# Swapping nanobody side chains against a DUF3253 protein

The target was a DUF3253 domain-containing protein from Micrococcales, with this sequence: MGERGEPWWEDRSGDGFDERIAAALRALARKRNESSICPSDVARTVGGESWRAVMPDVRRVAAALADREEIVVTQKGEPVSIREARGPVRIIRGPKL

The binder was a nanobody (VHH), which started as: QVQLQESGGGLVQAGDSLRLSCAASGRIFSNYAMGWFRQAPGKEREFVAASDWGTFYADSVKGRFTISRNNAKNTVYLQMNSLKPEDTAVYYCVAGVLIYDSDGYEFVDPVYWGQGTQVTVSS

Here is the predicted structure of the unmutated complex.
Amino acid sequence: MGERGEPWWEDRSGDGFDERIAAALRALARKRNESSICPSDVARTVGGESWRAVMPDVRRVAAALADREEIVVTQKGEPVSIREARGPVRIIRGPKL
Amino acid sequence: QVQLQESGGGLVQAGDSLRLSCAASGRIFSNYAMGWFRQAPGKEREFVAASDWGTFYADSVKGRFTISRNNAKNTVYLQMNSLKPEDTAVYYCVAGVLIYDSDGYEFVDPVYWGQGTQVTVSS
Repeated sequence: MGERGEPWWEDRSGDGFDERIAAALRALARKRNESSICPSDVARTVGGESWRAVMPDVRRVAAALADREEIVVTQKGEPVSIREARGPVRIIRGPKL
Repeated sequence: QVQLQESGGGLVQAGDSLRLSCAASGRIFSNYAMGWFRQAPGKEREFVAASDWGTFYADSVKGRFTISRNNAKNTVYLQMNSLKPEDTAVYYCVAGVLIYDSDGYEFVDPVYWGQGTQVTVSS
């Protein structure tokens, strides 16, 4: 047991973890309205130094939010599917956010 | 409906210690970051501390304040040591999703706020 207690995200099997990722993604997209973020910005926000372990969850949640048009995933300024994109992507606020 | 309940505020002398408590519903405690903001008279509300995947502190309180959790009681604490008159404020418990950027730490929706507890530090 650390002095700080255990981080709540260590139990990633619950809906709360995906909800936290979605909330962080929405908030960052709103704040950066005229610029973009990358998936690792979200991962670092929710997972800190363990962000690499969180990346698959971030990509899964981003796909879901893109399906709902709350965000748009882009490459070189063009909308793409995060499920199909190869290489680095950016995320911007979608029309339904 | 009260989701967060602060306690432990009061009047103390400079140099004293005080511990604030925030009891939360189990759903809030289990699913969200928790923390503290404070608002001095005539000032904007400012971030003090948060407990999330780690612990985070405003520069003005680092080394003096410690945030901790008691999971069995769904309670977050703020231990405030070496109190100064400039720590005088209403302290608010907050829960939600913690983000940070160039502007600092912020809680975003869903966000829950307590009603506040007064801390007064006299010289």

Residues are numbered sequentially along each chain, with no antibody numbering scheme. Every structure and binding effect described here was computed, and none was measured.

The site was a mostly helical surface. On one stretch, the target's small A23, A24 and A27 lay between its charged E19, R20 and K31, and a second patch ran from its T45 to G48. In the starting model, the binder's Y32 in CDR1 hydrogen-bonded to target E19. In CDR2, D52 formed a salt bridge with target R20, while W53 lay against target G47 and G48 and hydrogen-bonded to the backbone of T45. From CDR3, V97 and V108 covered the target's alanines, I99 met its T45, and D101 and E106 paired with its K31.

Each round made swaps in the best binder so far, called the parent, and compared the variant with it.

## Round 1: D52E

The binder's D52 formed a salt bridge with target R20, and glutamate carried the same charge one carbon farther out. The D52E variant was predicted to lose affinity for the target. It could not be placed reliably, and the parent stayed. Keeping the charge was not enough, perhaps because the longer side chain fitted poorly.

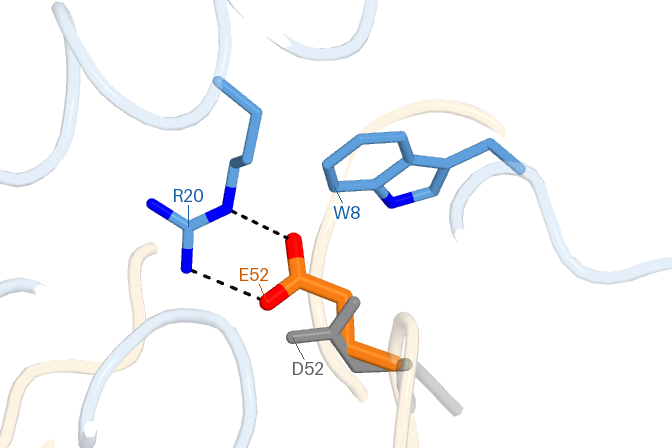
D52E near target W8 and R20, with the old side chain in gray, the new one in orange and target residues in blue. Throughout, dashed lines are the polar contacts of just the one model drawn; the discussion ignores those that don't recur across predictions.

## Round 2: L98V

L98 in the binder's CDR3 only grazed target T45. The predicted outcome of shortening it to valine was a loss of binding. No trustworthy pose emerged, and the swap was dropped. So faint a contact explained little, though leucine may have helped to shape the loop.

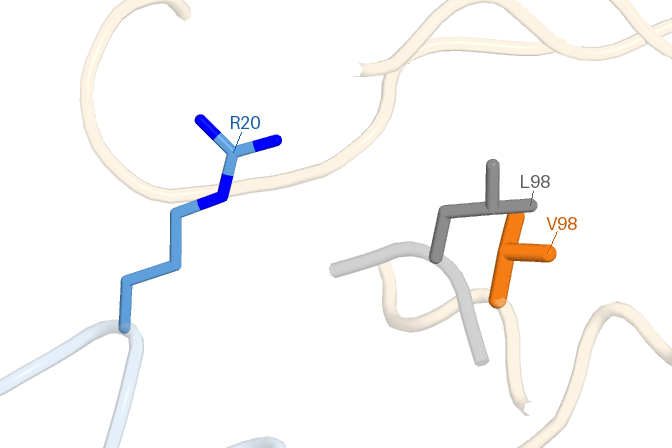
L98V, shown with target R20.

## Round 3: D52T

This swap replaced the binder's salt bridge partner for target R20 with a small, neutral threonine. Predicted affinity improved, and D52T became the parent. The pose shifted, leaving T52 without the bridge and only brushing target T45. Together with D52E, this suggested that a compact, uncharged residue suited the position better than an acid. A salt bridge must repay the cost of stripping water from its charges, and this one may have offered little net benefit.

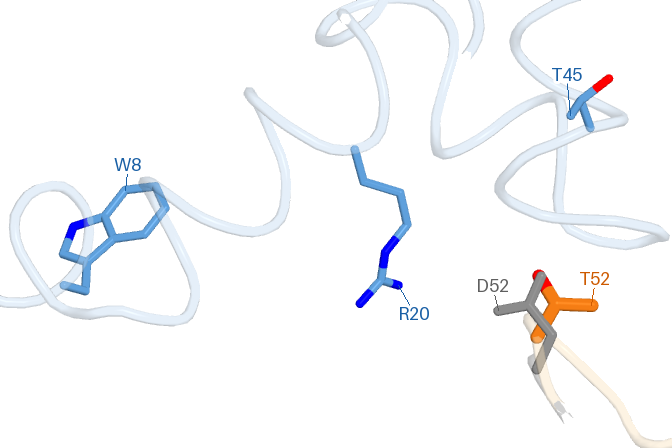
D52T with target W8, R20 and T45.

## Round 4: S102D

The binder's S102, in CDR3, had no lasting contact with the target. The S102D variant was predicted to lose a great deal of affinity. Its placement was uncertain, and it was set aside. The contacts offered no explanation.

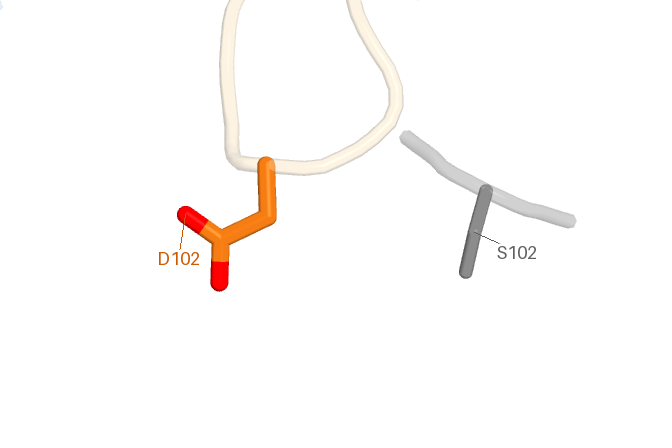
S102D, with the variant laid onto the parent's pose and no target residue close enough to draw.

## Round 5: L98Y+D109E

Both swaps enlarged CDR3 residues at the margin of the interface, where L98 skimmed target T45 and D109 skimmed target A27. The computed outcome was a large loss of binding, so the parent stayed. The variant had no dependable pose. Added bulk may have disturbed the loop, but neither swap could be blamed individually.

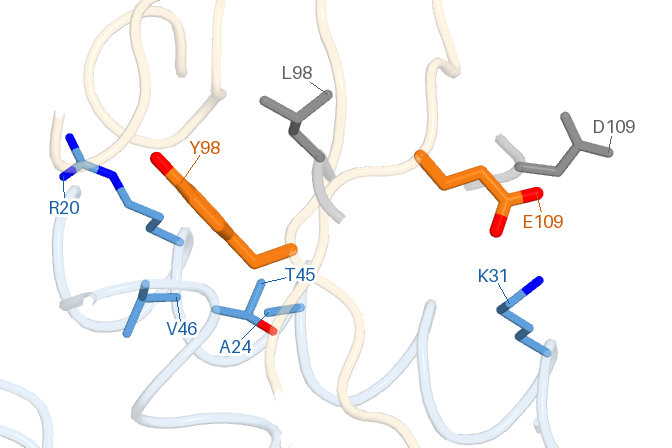
L98Y+D109E laid onto the parent's pose, with target R20, A24, K31, T45 and V46.

## Round 6: I99A

In the parent, the binder's I99 rested against target K31, and alanine removed most of that side chain. Predicted affinity worsened sharply. No convincing pose was found, and isoleucine was kept. Lysine has a long hydrocarbon stem beneath its charge, and alanine was probably too short to cover it.

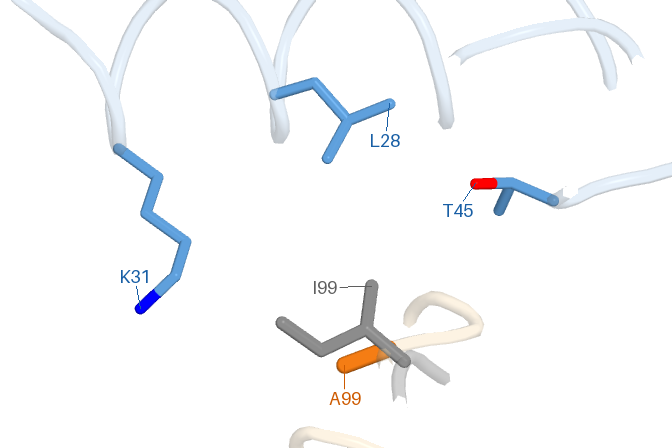
I99A laid onto the parent's pose, with target L28, K31 and T45.

## Round 7: D109P

The binder's D109 lightly touched target A27, and proline removed its charge while restricting the backbone. The D109P variant was predicted to keep about the parent's affinity, and it was not adopted.

The pose moved, and P109 grazed target A23. In CDR1, F29 gained contact with target G16, while N31 met target W9 and formed a backbone hydrogen bond to target R20. Meanwhile Y32, V97 and V108 lost their contacts with target A23, A27 and K31, respectively. The gains and losses apparently cancelled.

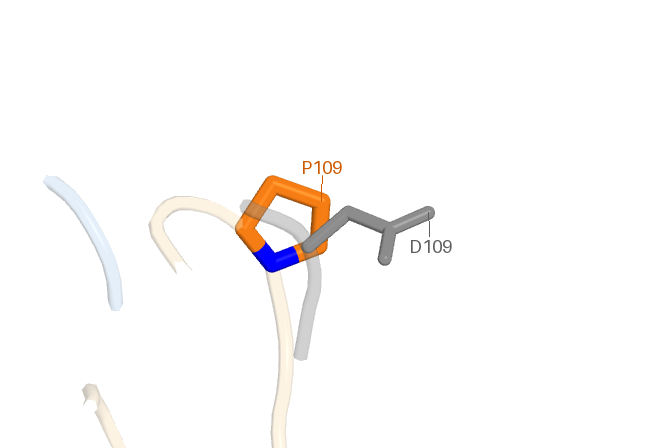
D109P, with the parent laid onto the new pose and no target residue close enough to draw.

## Round 8: V97I+L98F

The binder's V97 covered target A23, A24 and A27, while L98 made marginal contact with target T45. The predicted outcome of enlarging both was a loss of binding, and the pair was discarded.

In a shifted pose, I97 retained target A23 and A27 but lost A24, and F98 still only brushed target T45. The binder's W53 and Y100 gained backbone-mediated hydrogen bonds to target R44 and T45, and I99 reached target L28. However, Y32 left target A23, and V108 left target A27 and K31. The extra bulk may have spoiled a close fit over the alanines, although the swaps were not separated.

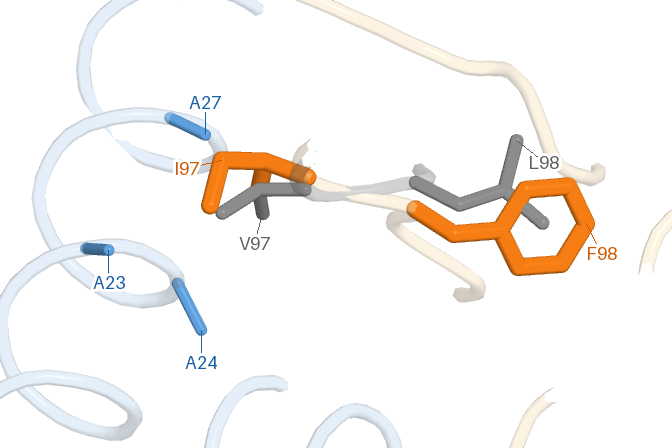
V97I+L98F, with the parent laid onto the new pose beside target A23, A24 and A27.

## Round 9: N31T

N31 in the binder's CDR1 lay against target E19. With threonine there, predicted affinity improved greatly, and N31T joined D52T in the parent. T31 met the same glutamate, so no new partner accounted for the gain. Its methyl group may have fitted better against the glutamate's hydrocarbon stem, or its branching may have steadied the loop.

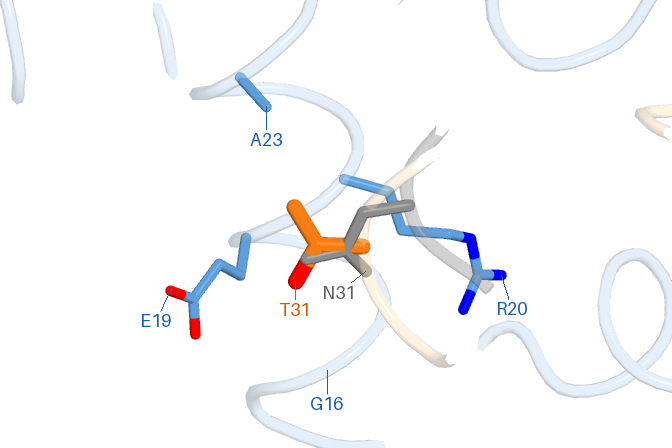
N31T with target G16, E19, R20 and A23.

## Round 10: S102D+D109P

The binder's S102 still had no steady partner, and D109 lightly touched target A27 and R30. The S102D+D109P variant was predicted to gain affinity, and both swaps were carried forward.

D102 made no lasting contact and P109 only grazed target A27, which left the gain unexplained. Before N31T, S102D alone had been very unfavorable in the predictions and D109P alone neutral. Together they moved a negative charge along CDR3 and probably stiffened it. Either the pairing or the new background could have mattered, so neither swap earned the credit alone.

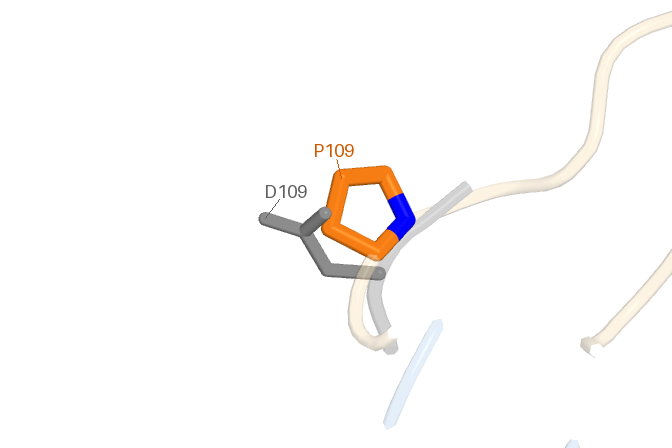
D109P from the paired swap, with no target residue close enough to draw.

## Round 11: W53Y

The binder's W53 spread across target W9, V46, G47 and G48, and tyrosine offered a smaller aromatic ring. The computed outcome was a large loss of binding, so tryptophan stayed. The pose shifted, with Y53 keeping target V46, G47 and G48 but missing W9. Glycines let a flat ring approach the backbone closely, and tryptophan's broader surface was probably needed to reach W9 as well.

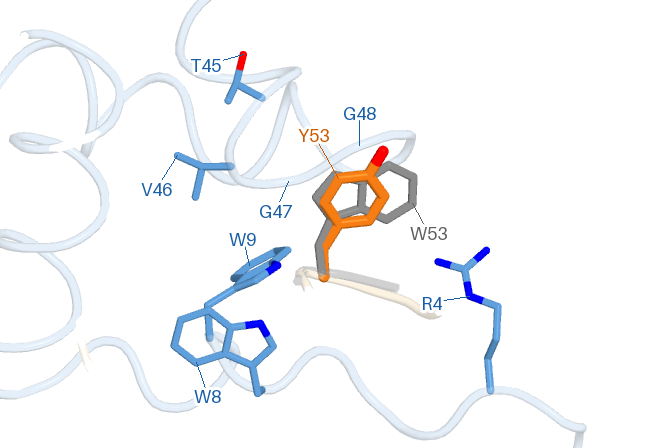
W53Y with target R4, W8, W9 and T45 through G48.

## Round 12: T31D

The binder's T31 sat against target E19, and this swap put an aspartate there. Predicted affinity fell steeply. The variant had no reliable pose and was dropped. Repulsion between neighboring acids was a likely cause, consistent with neutral asparagine being tolerated and threonine preferred.

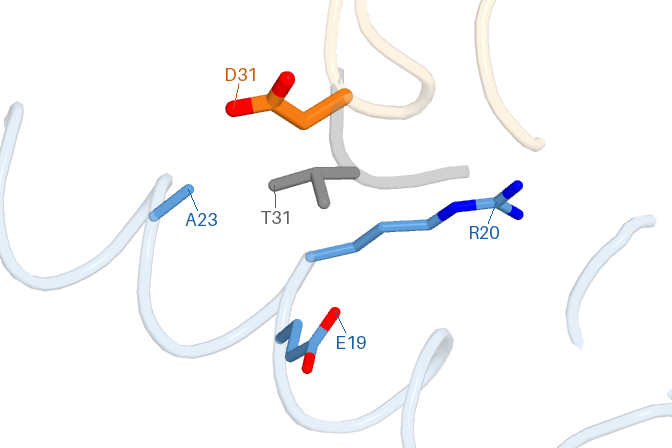
T31D with target E19, R20 and A23.

## Round 13: V108P

The binder's V108 nestled against target A27 and K31. The V108P variant was predicted to lose much of the parent's affinity and was not kept.

P108 only skimmed target A27 in a shifted pose. The binder's I99 gained target A27 and L28, and D101 formed a salt bridge with target K31. But the binder's R27 lost its bridge to target E19, Y32 left target A23, and W53 left target G47. A second consecutive proline may have bent CDR3 enough to unseat the other loops.

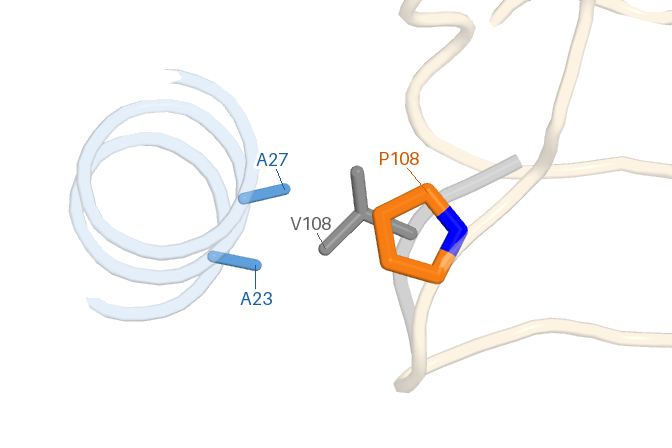
V108P, with the parent laid onto the new pose beside target A23 and A27.

## Round 14: Y32I

The binder's Y32 lay over target A23, and isoleucine replaced its ring with a branched chain. The predicted outcome was a large loss of binding, and the parent stayed. The binder took a different pose, with I32 just reaching target R20. The flat ring had probably helped to seat CDR1 on the helix in a way that hydrophobicity alone could not.

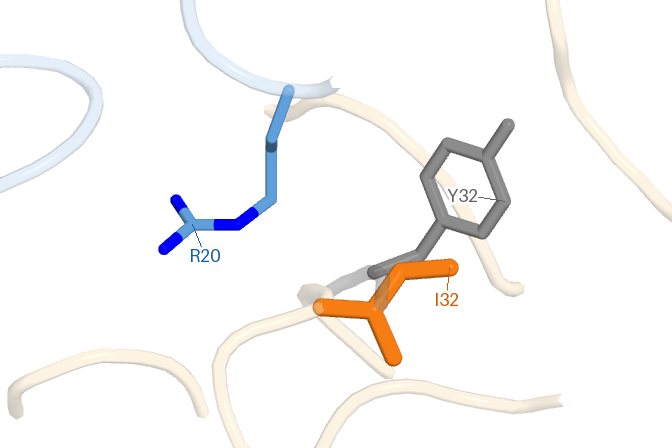
Y32I, with the parent laid onto the new pose beside target R20.

## Round 15: P109S

The binder's P109 made only slight contact with target A27. With the more flexible serine, predicted affinity worsened greatly, so proline was retained. S109 still grazed target A27, but the neighboring V108 lost its contact with that alanine. Proline may have held V108 in place in this parent, although it had brought no advantage over aspartate in round 7.

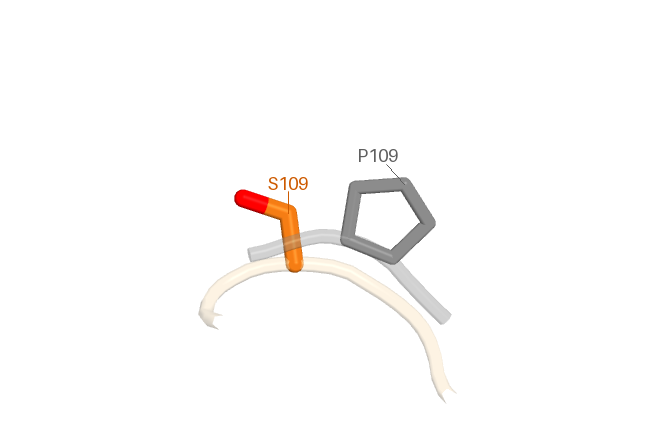
P109S, with no target residue close enough to draw.

## Round 16: S30A

The binder's S30 hydrogen-bonded to target R20 through its backbone. The S30A variant was predicted to hold about the same affinity, and the parent stayed. A30 made the same bond, which suggested that the serine hydroxyl was dispensable.

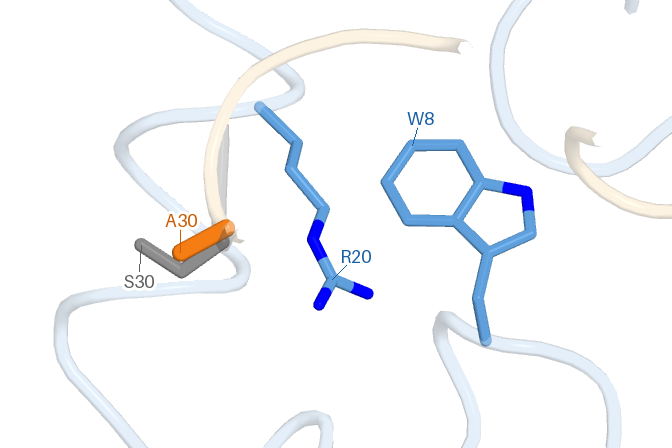
S30A with target W8 and R20.

## Round 17: S30Y

Here the binder's S30, with its backbone bond to target R20, gave way to a much larger tyrosine. The computed outcome was no real change in binding, and serine was kept. Y30 preserved the bond, lay against target G16 and hydrogen-bonded to target E19. These additions may have been too exposed to solvent to contribute much.

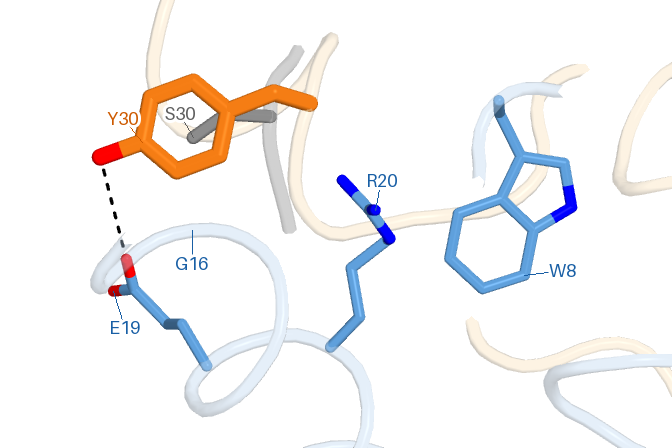
S30Y with target W8, G16, E19 and R20.

## The resulting nanobody

The best design was the one from round 10, carrying N31T+D52T+S102D+D109P. It had a confidently modelled interface and was predicted to bind far better than the start.

Its sequence was: QVQLQESGGGLVQAGDSLRLSCAASGRIFSTYAMGWFRQAPGKEREFVAASTWGTFYADSVKGRFTISRNNAKNTVYLQMNSLKPEDTAVYYCVAGVLIYDDDGYEFVPPVYWGQGTQVTVSS

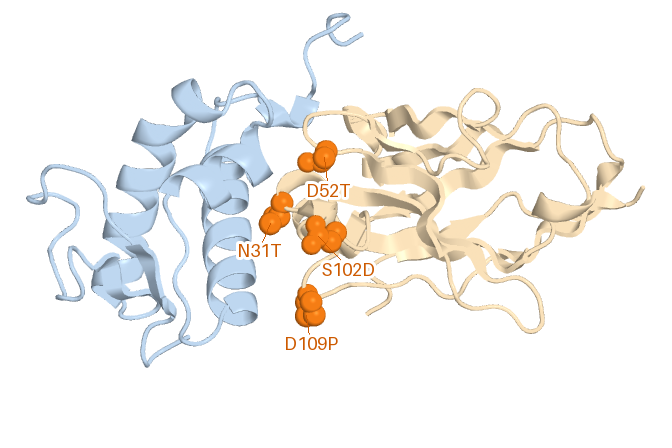
The whole final complex, with the target in pale blue, the binder in pale orange and the side chains that differ from the start as orange spheres.

## What this target wanted

The predictions favored close-fitting nonpolar and aromatic side chains over the target's small residues. The binder's V97 covered target A23, A24 and A27, its Y32 ring lay on target A23, and its W53 spanned target W9 and V46 through G48. I99 and V108 supplied branched hydrocarbon against target K31, with V108 also covering target A27. Salt bridges flanked this core, from binder R27 to target E19 and from binder E106 to target K31, and the framework's R69 rested on target W8. Those last three binder residues were never swapped.

Small, neutral threonines were favored at binder positions 31 and 52. Position 30 bonded through its backbone and accepted serine, alanine or tyrosine. Proline was favored over serine at 109, while aspartate at 102 was favorable only alongside that proline, in a binder carrying T31.

The predictions argued against acids at binder positions 31 and 52, smaller side chains at 32, 53 and 99, and proline at 108. Every variant that altered L98 also fared worse, though only L98V tested it alone. New contacts were a poor guide by themselves, and the favored design was one that kept the alanine patch covered.